The target is a toxin from Alphaproteobacteria, or possibly one domain of it: MPPRKGYTLRPAARRDMENIWLYSFETWSLQKADDYLRQLQNAFSALANGTKMGRDLRAVRSGYFSSTCNSHCIFYRKTAAGIVIVRILHQRMDPTRHL

The starting nanobody, numbered sequentially along its chain: EVQLVESGGGVVQPGGSLRLSCAASGFTISDYSMYWYRQAAGIERELIARISTGGSTYYVDSVKGRFTISRDNSENTMYLQMNSLRAEDTGLYYCAKFDFTNNGIISRIWGQGTLVTVSS

Here is the predicted structure of the unmutated complex.
Amino acid sequence: MPPRKGYTLRPAARRDMENIWLYSFETWSLQKADDYLRQLQNAFSALANGTKMGRDLRAVRSGYFSSTCNSHCIFYRKTAAGIVIVRILHQRMDPTRHL
Amino acid sequence: EVQLVESGGGVVQPGGSLRLSCAASGFTISDYSMYWYRQAAGIERELIARISTGGSTYYVDSVKGRFTISRDNSENTMYLQMNSLRAEDTGLYYCAKFDFTNNGIISRIWGQGTLVTVSS
Repeated sequence: MPPRKGYTLRPAARRDMENIWLYSFETWSLQKADDYLRQLQNAFSALANGTKMGRDLRAVRSGYFSSTCNSHCIFYRKTAAGIVIVRILHQRMDPTRHL
Repeated sequence: EVQLVESGGGVVQPGGSLRLSCAASGFTISDYSMYWYRQAAGIERELIARISTGGSTYYVDSVKGRFTISRDNSENTMYLQMNSLRAEDTGLYYCAKFDFTNNGIISRIWGQGTLVTVSS
């Protein structure tokens, strides 16, 4: 059985997920916060298995890709086993200051 | 093996105080944000408080000013100091670890809970 491509999160991306969840919970509700995190995780899986295509950021930062999910941009790198999620930043944040 | 064990619950009169403990094993508590939840009979668990890896805290409005979350990294233990207890604080109190790994959100790990009863 061929191995499935997957994703991992760097520590900073895990912290981004927690902060997004807490902000969503404080702003809306527990259900909406959980739903939003589920949408992000679905996006990670889709990027890892190739059903969603990210933008190559070679001109800005070699080896990096980005993809939009609602109000956030997912920044990741490709690996032999899939992808590694580097950061998840609000769409209005300057990625060059946070990557 | 990851485990969380809550203790310190009991019966207390309105206006009283209790301190709950959450002893962690199998992981280092300071590497994760840690949470307290409570569950009254027939209701789903509700978030009460959070302490981040950096030590910042969050409280829901219903407990703000009355409850204090803290941790002792040398004891690998989180605490919830509950003051000015009210009847509506009655419930089963859980601590939780929240982890976002490659396996999905598999790590809302719960203890068995400790019962707090506030009765006149």

All structures and outcomes here are computed predictions, and none has been checked by experiment.

Q: The template, the best design so far, is initially the starting nanobody, which has no reliably modelled contacts. What do F98E and F100R in its CDR3 loop do?

A: They are predicted to impair binding. This candidate cannot be placed reliably either, so contacts do not explain the cost of trading two aromatic rings for charges.

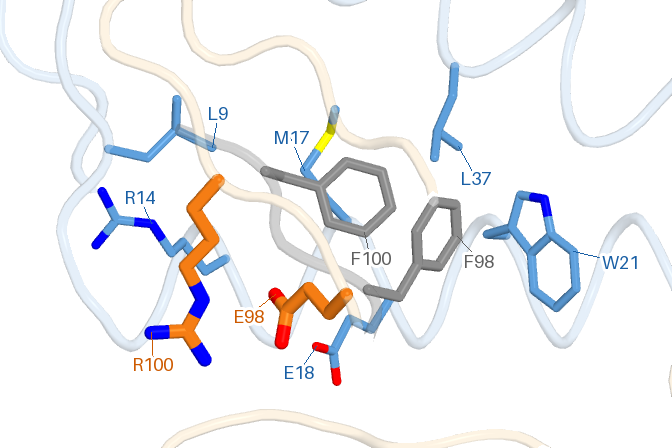
Binder substitutions F98E and F100R near target R14, E18 and W21, with old side chains gray, new ones orange and target residues blue. The close-ups each come from a single predicted structure, whose polar contacts are dashed; some don't hold up in repeat predictions, and the text doesn't count them.

Q: What about Y35L in CDR1, R50M in CDR2 and I105M in CDR3, at positions with no established partners?

A: Predicted affinity is about the same. These aliphatic replacements leave the binding geometry uncertain, and the template stays.

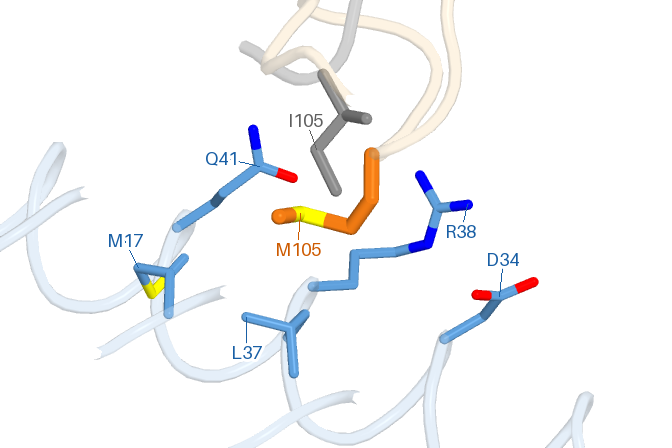
Binder I105M with target D34, L37, R38 and Q41.

Q: Still without contacts to go on, how does the nanobody fare with Y35A, Y58E in CDR2, and F100R?

A: The combination is computed to be unfavorable. It removes three aromatic side chains, but without a dependable complex the cause stays open.

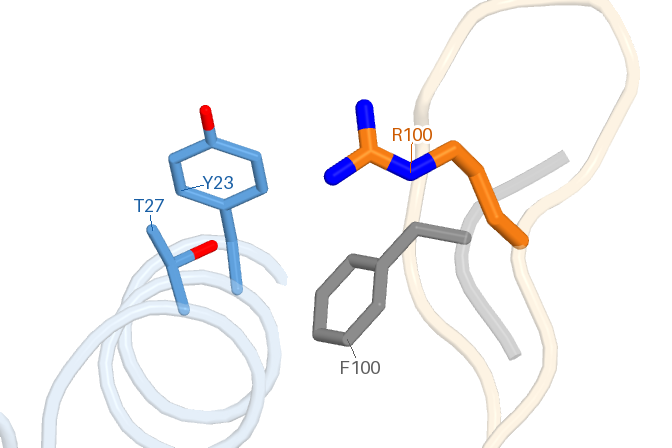
Binder F100R near target Y23 and T27, with the old binder laid onto the new pose.

Q: F98L, I105S and R108K all fall in CDR3, whose partners are unknown. How does this candidate compare?

A: It is computed to be roughly neutral and is not kept. Where the nanobody sits remains unclear, so the result says little about these positions.

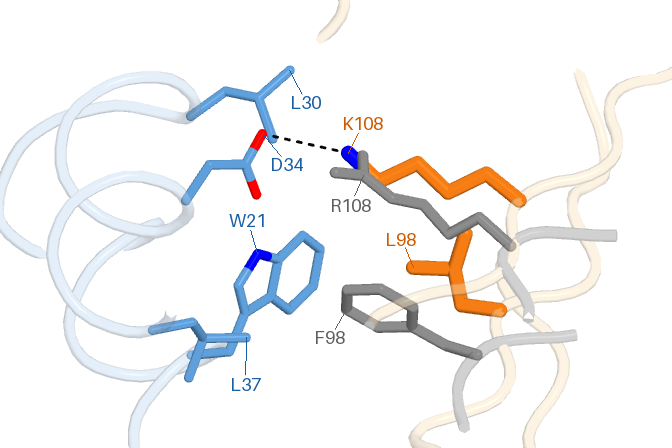
Binder F98L and R108K with target W21, L30, D34 and L37.

Q: Suppose the same template takes S33Y in CDR1, R50Y in CDR2 and G104T in CDR3. What follows?

A: Predicted affinity is far higher, and this candidate becomes the template. The nanobody now adopts a well-defined position. Its Y33 lies against E18 and L22 on a target helix and hydrogen-bonds to target N19, while its Y50 also meets L22. Binder T104 makes no consistent contact. Tyrosine offers both a broad ring and a hydroxyl, which plausibly suits this partly polar, partly hydrophobic patch, though no single substitution can be credited.

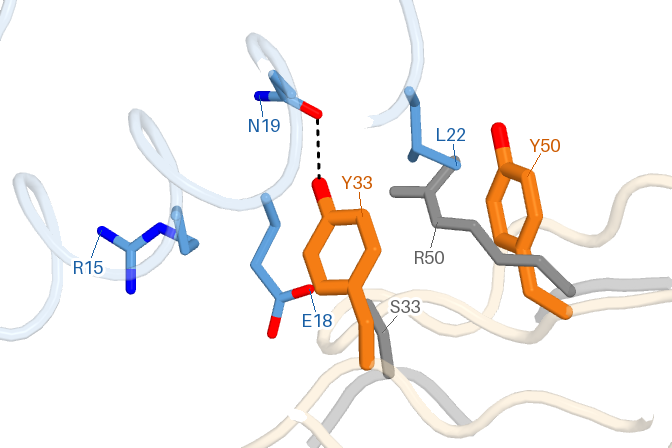
Binder S33Y and R50Y with target R15, E18, N19 and L22.

Q: Binder Y33 touches target E18, N19 and L22, T57 in CDR2 has no steady partner, and R108 in CDR3 forms a salt bridge with target D34. What do Y33T, T57K and R108Q do?

A: Together they are predicted to impair binding. T33 only hydrogen-bonds to target E18, K57 finds no lasting partner, and Q108 rests on target W21 with the salt bridge gone. The nanobody shifts: its Y35 and F98 gain contacts with target L22 and E18, but its Y32, F100 and I106 lose theirs with target R14, M17 and L37. Losing the ring, the charge or both could account for the result.

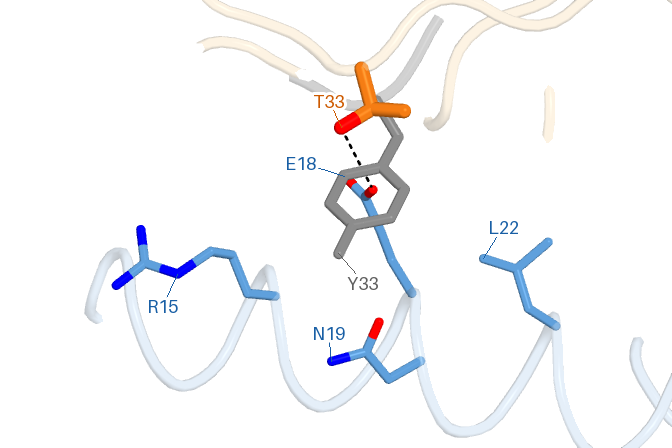
Binder Y33T with target R15, E18, N19 and L22.

Q: Binder I105 only grazes target R38 and Q41, whereas binder R108 pairs with target D34. What is the effect of I105F with R108K?

A: Predicted affinity is far lower. The complex loses its defined arrangement, leaving no new contacts to inspect, and this candidate alone cannot show which substitution is responsible.

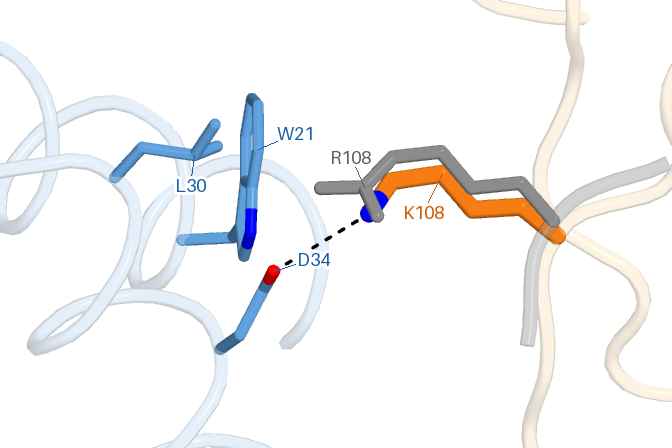
Binder R108K with target W21, L30 and D34.

Q: What happens with R108K alone, at the position that pairs with target D34?

A: It is computed to be strongly unfavorable, and again the nanobody has no reliable placement. Lysine keeps the positive charge, so charge is apparently not enough. Arginine reaches farther and can offer a carboxylate two hydrogen bonds from its flat guanidinium group, which may be what matters here.

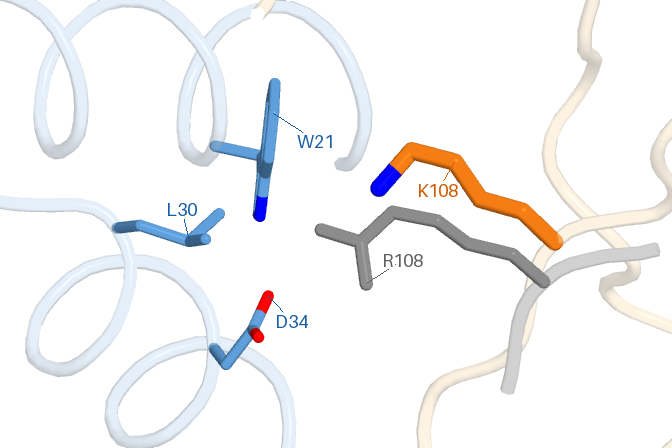
The lone binder substitution R108K near target W21, L30 and D34.

Q: Binder Y33 covers target E18, N19 and L22, binder Y35 hydrogen-bonds to E18 and leans on target W21, and D99 in CDR3 brushes target Q41. How do Y33K, Y35R and D99N fare?

A: They are predicted to impair binding severely, and no trustworthy complex emerges. Positive charges might seem a natural match for target E18, but flexible, charged side chains probably replace the two rings poorly. A contribution from D99N cannot be excluded.

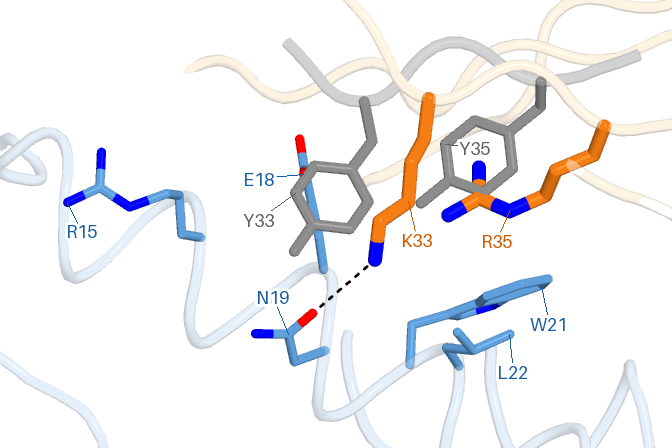
Binder Y33K and Y35R with target E18, N19, W21 and L22.

Q: Y33S restores the starting residue opposite target E18, N19 and L22, and R108K alters the partner of target D34. What do they do together?

A: The pair gives a much lower predicted affinity. S33 hydrogen-bonds to target E18 but lacks the ring's packing and the bond to N19, and binder Y35 loses its own bond to E18. K108 does form a salt bridge with D34 here. Since R108K is already very costly alone, the share due to serine is uncertain.

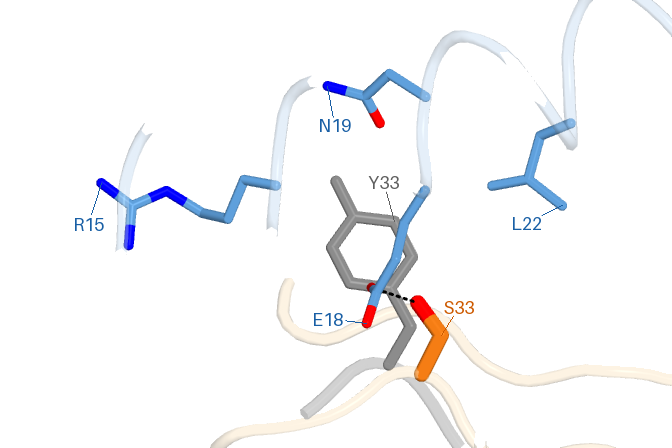
Binder Y33S with target R15, E18, N19 and L22.

Q: In CDR3, N102 rests against Y7 on a target strand, and I105 skims target R38 and Q41. What comes of N102D and I105F?

A: They are predicted to improve binding, and both enter the template. D102 stays against Y7, hydrogen-bonds to its backbone and forms a salt bridge with target R4. F105 has only a glancing contact with Q41, and binder Y35 adds packing against target E18. The aspartate's new polar contacts are the likelier explanation, although neither substitution is tested alone.

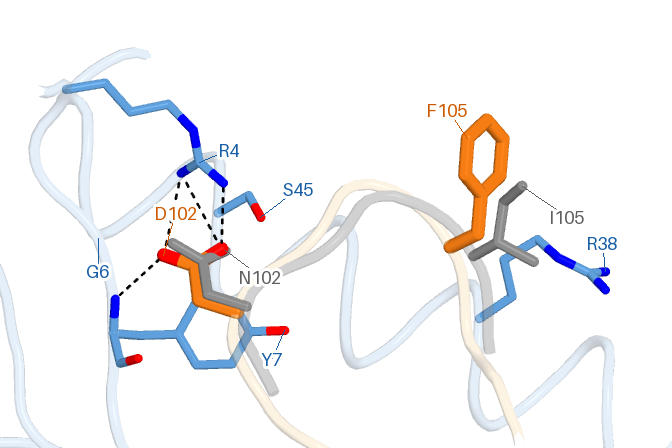
Binder N102D and I105F with target R4, G6, Y7, R38 and S45.

Q: Y50 in CDR2 lies against target L22. What does Y50S do?

A: It is computed to be favorable and is carried forward. S50 hardly reaches L22, but binder Y33 now also packs against target R15 and N19, and binder Y58 against target F25. A small residue at position 50 may give these neighboring rings room to settle onto the helix, so that giving up one contact allows several others.

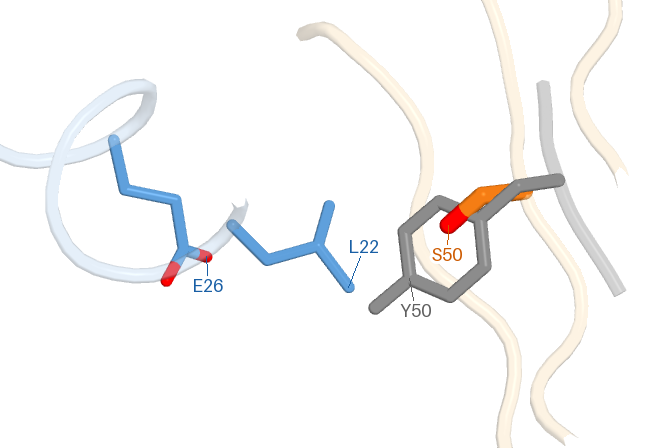
Binder Y50S with target L22 and E26.

Q: Binder R108 still forms its salt bridge with target D34. How does the updated template respond to R108K?

A: Predicted affinity is lower, so arginine stays. K108 keeps the salt bridge and also touches target W21. Binder F100 exchanges its contact with target L37 for one with L9, and binder Y35 picks up target L22. The penalty is milder than before but points the same way, suggesting that the geometry of the charge pair matters as well as its presence.

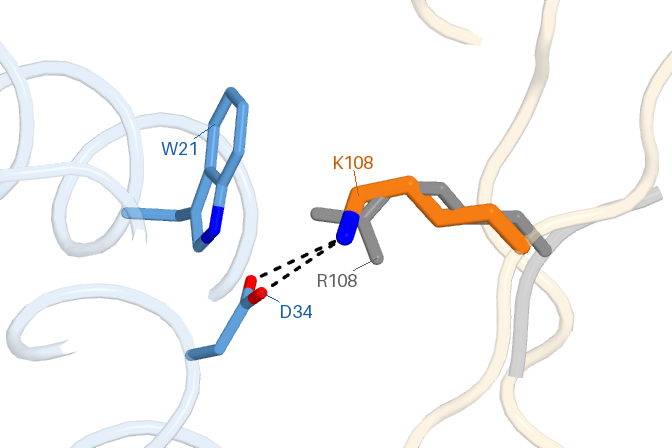
Binder R108K with target W21 and D34.

Q: Binder F105 makes only light contact with target Q41. What is the result of F105L?

A: Predicted affinity is essentially unchanged, and the template keeps phenylalanine. L105 just brushes target Q41 and N42. With so little contact from either residue, this position seems to have no particular need for a ring.

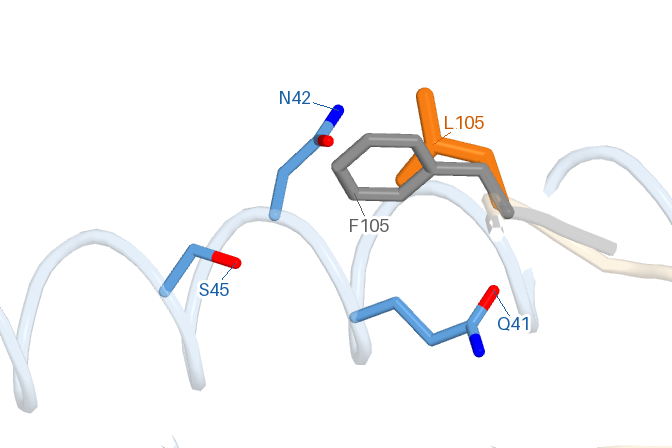
Binder F105L with target Q41, N42 and S45.

Q: D31 in CDR1 makes a backbone hydrogen bond to target R14, Y58 in CDR2 rests on target F25 and E26, and I106 in CDR3 sits among target D34, L37 and R38, with a backbone bond to Q41. What about D31G, Y58R and I106V?

A: The set is computed to be about neutral and is not adopted. G31 has no lasting contact, while R58 leaves F25 to lie against target L22 and E26, forming a salt bridge with the latter. V106 retains all of the isoleucine's partners, and binder Y35 and F98 gain packing against target L22 and E18. Gains and losses may cancel, or each may simply be small.

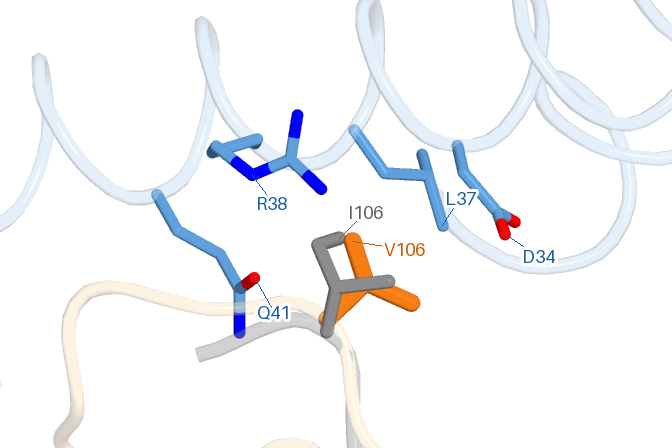
Binder I106V with target D34, L37, R38 and Q41.

Q: Binder Y58 meets target F25 and E26, and binder F100 nestles among target R14, M17, E18 and L37. How do Y58T and F100Q compare with the template?

A: They are predicted to impair binding. T58 scarcely reaches target L22 and E26. Q100 hydrogen-bonds to R14 and E18 and packs against R14, but no longer meets M17 or L37. Binder Y35, F98 and F105 gain some packing, yet binder D31 and Y32 lose their hold on R14, and binder I106 loses its bond to target Q41. The new hydrogen bonds apparently do not repay the loss of two aromatic surfaces.

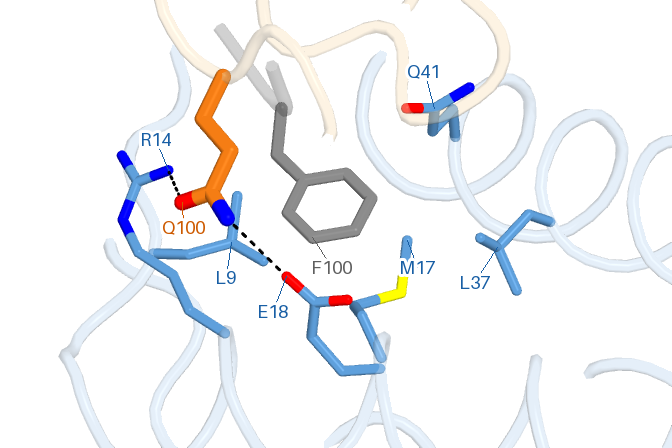
Binder F100Q with target R14, M17, E18 and L37.

Q: Binder Y33 now spans target R15, E18, N19 and L22, with a hydrogen bond to N19, and binder F98 lies against target W21 and L37. What do Y33L and F98I do?

A: Predicted affinity is far lower, and the nanobody can no longer be placed with confidence. Both replacements are hydrophobic, so hydrophobicity alone seems insufficient. Ring shape or the tyrosine hydroxyl may be needed, though the two positions cannot be separated here.

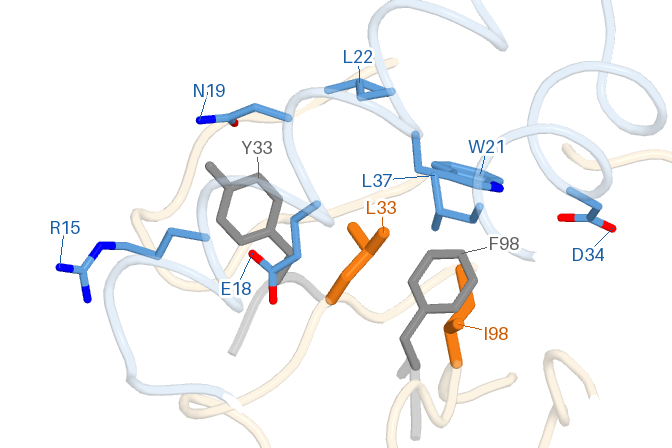
Binder Y33L and F98I with target R15, E18, N19, W21, L22 and L37.

The best design overall carries S33Y, R50S, N102D, G104T and I105F. Its interface is modelled with confidence, and its predicted affinity is far higher than that of the starting nanobody.

Its sequence is: EVQLVESGGGVVQPGGSLRLSCAASGFTISDYYMYWYRQAAGIERELIASISTGGSTYYVDSVKGRFTISRDNSENTMYLQMNSLRAEDTGLYYCAKFDFTDNTFISRIWGQGTLVTVSS

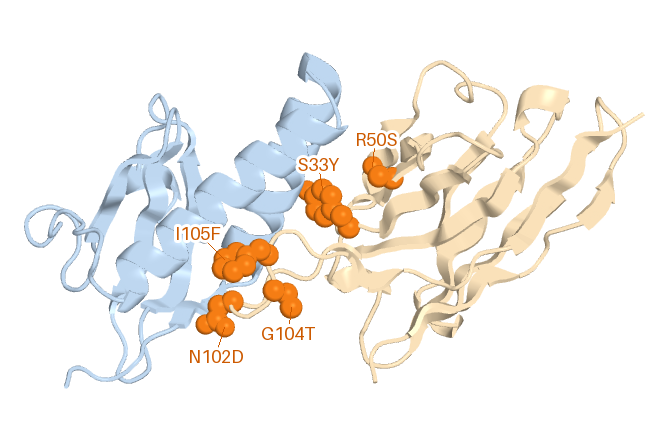
The final complex, with the target pale blue, the binder pale orange and the side chains that differ from the start as orange spheres.

The predictions favor a binder that lays aromatic side chains along the target's helical face from R14 to E26. Binder Y33 and Y35 combine packing with hydrogen bonds to target N19 and E18, while binder F98 and F100 cover target W21 and M17, respectively, and both reach target L37. Binder Y58 and framework residues L47 and V60 gather around target F25, and a small serine is preferred to tyrosine at binder position 50.

Around this core, the predictions favor arginine at binder position 108 to pair with target D34, and a branched aliphatic residue at 106 against target D34, L37 and R38. Aspartate at binder position 102 probably helps by bonding to the backbone of target Y7, though its salt bridge with target R4 does not persist in the final model. Binder position 105 accepts phenylalanine or leucine. The changes to avoid are lysine at 108 and, judging from combined substitutions, replacing the rings at 33, 35, 98 and 100 with smaller or charged side chains.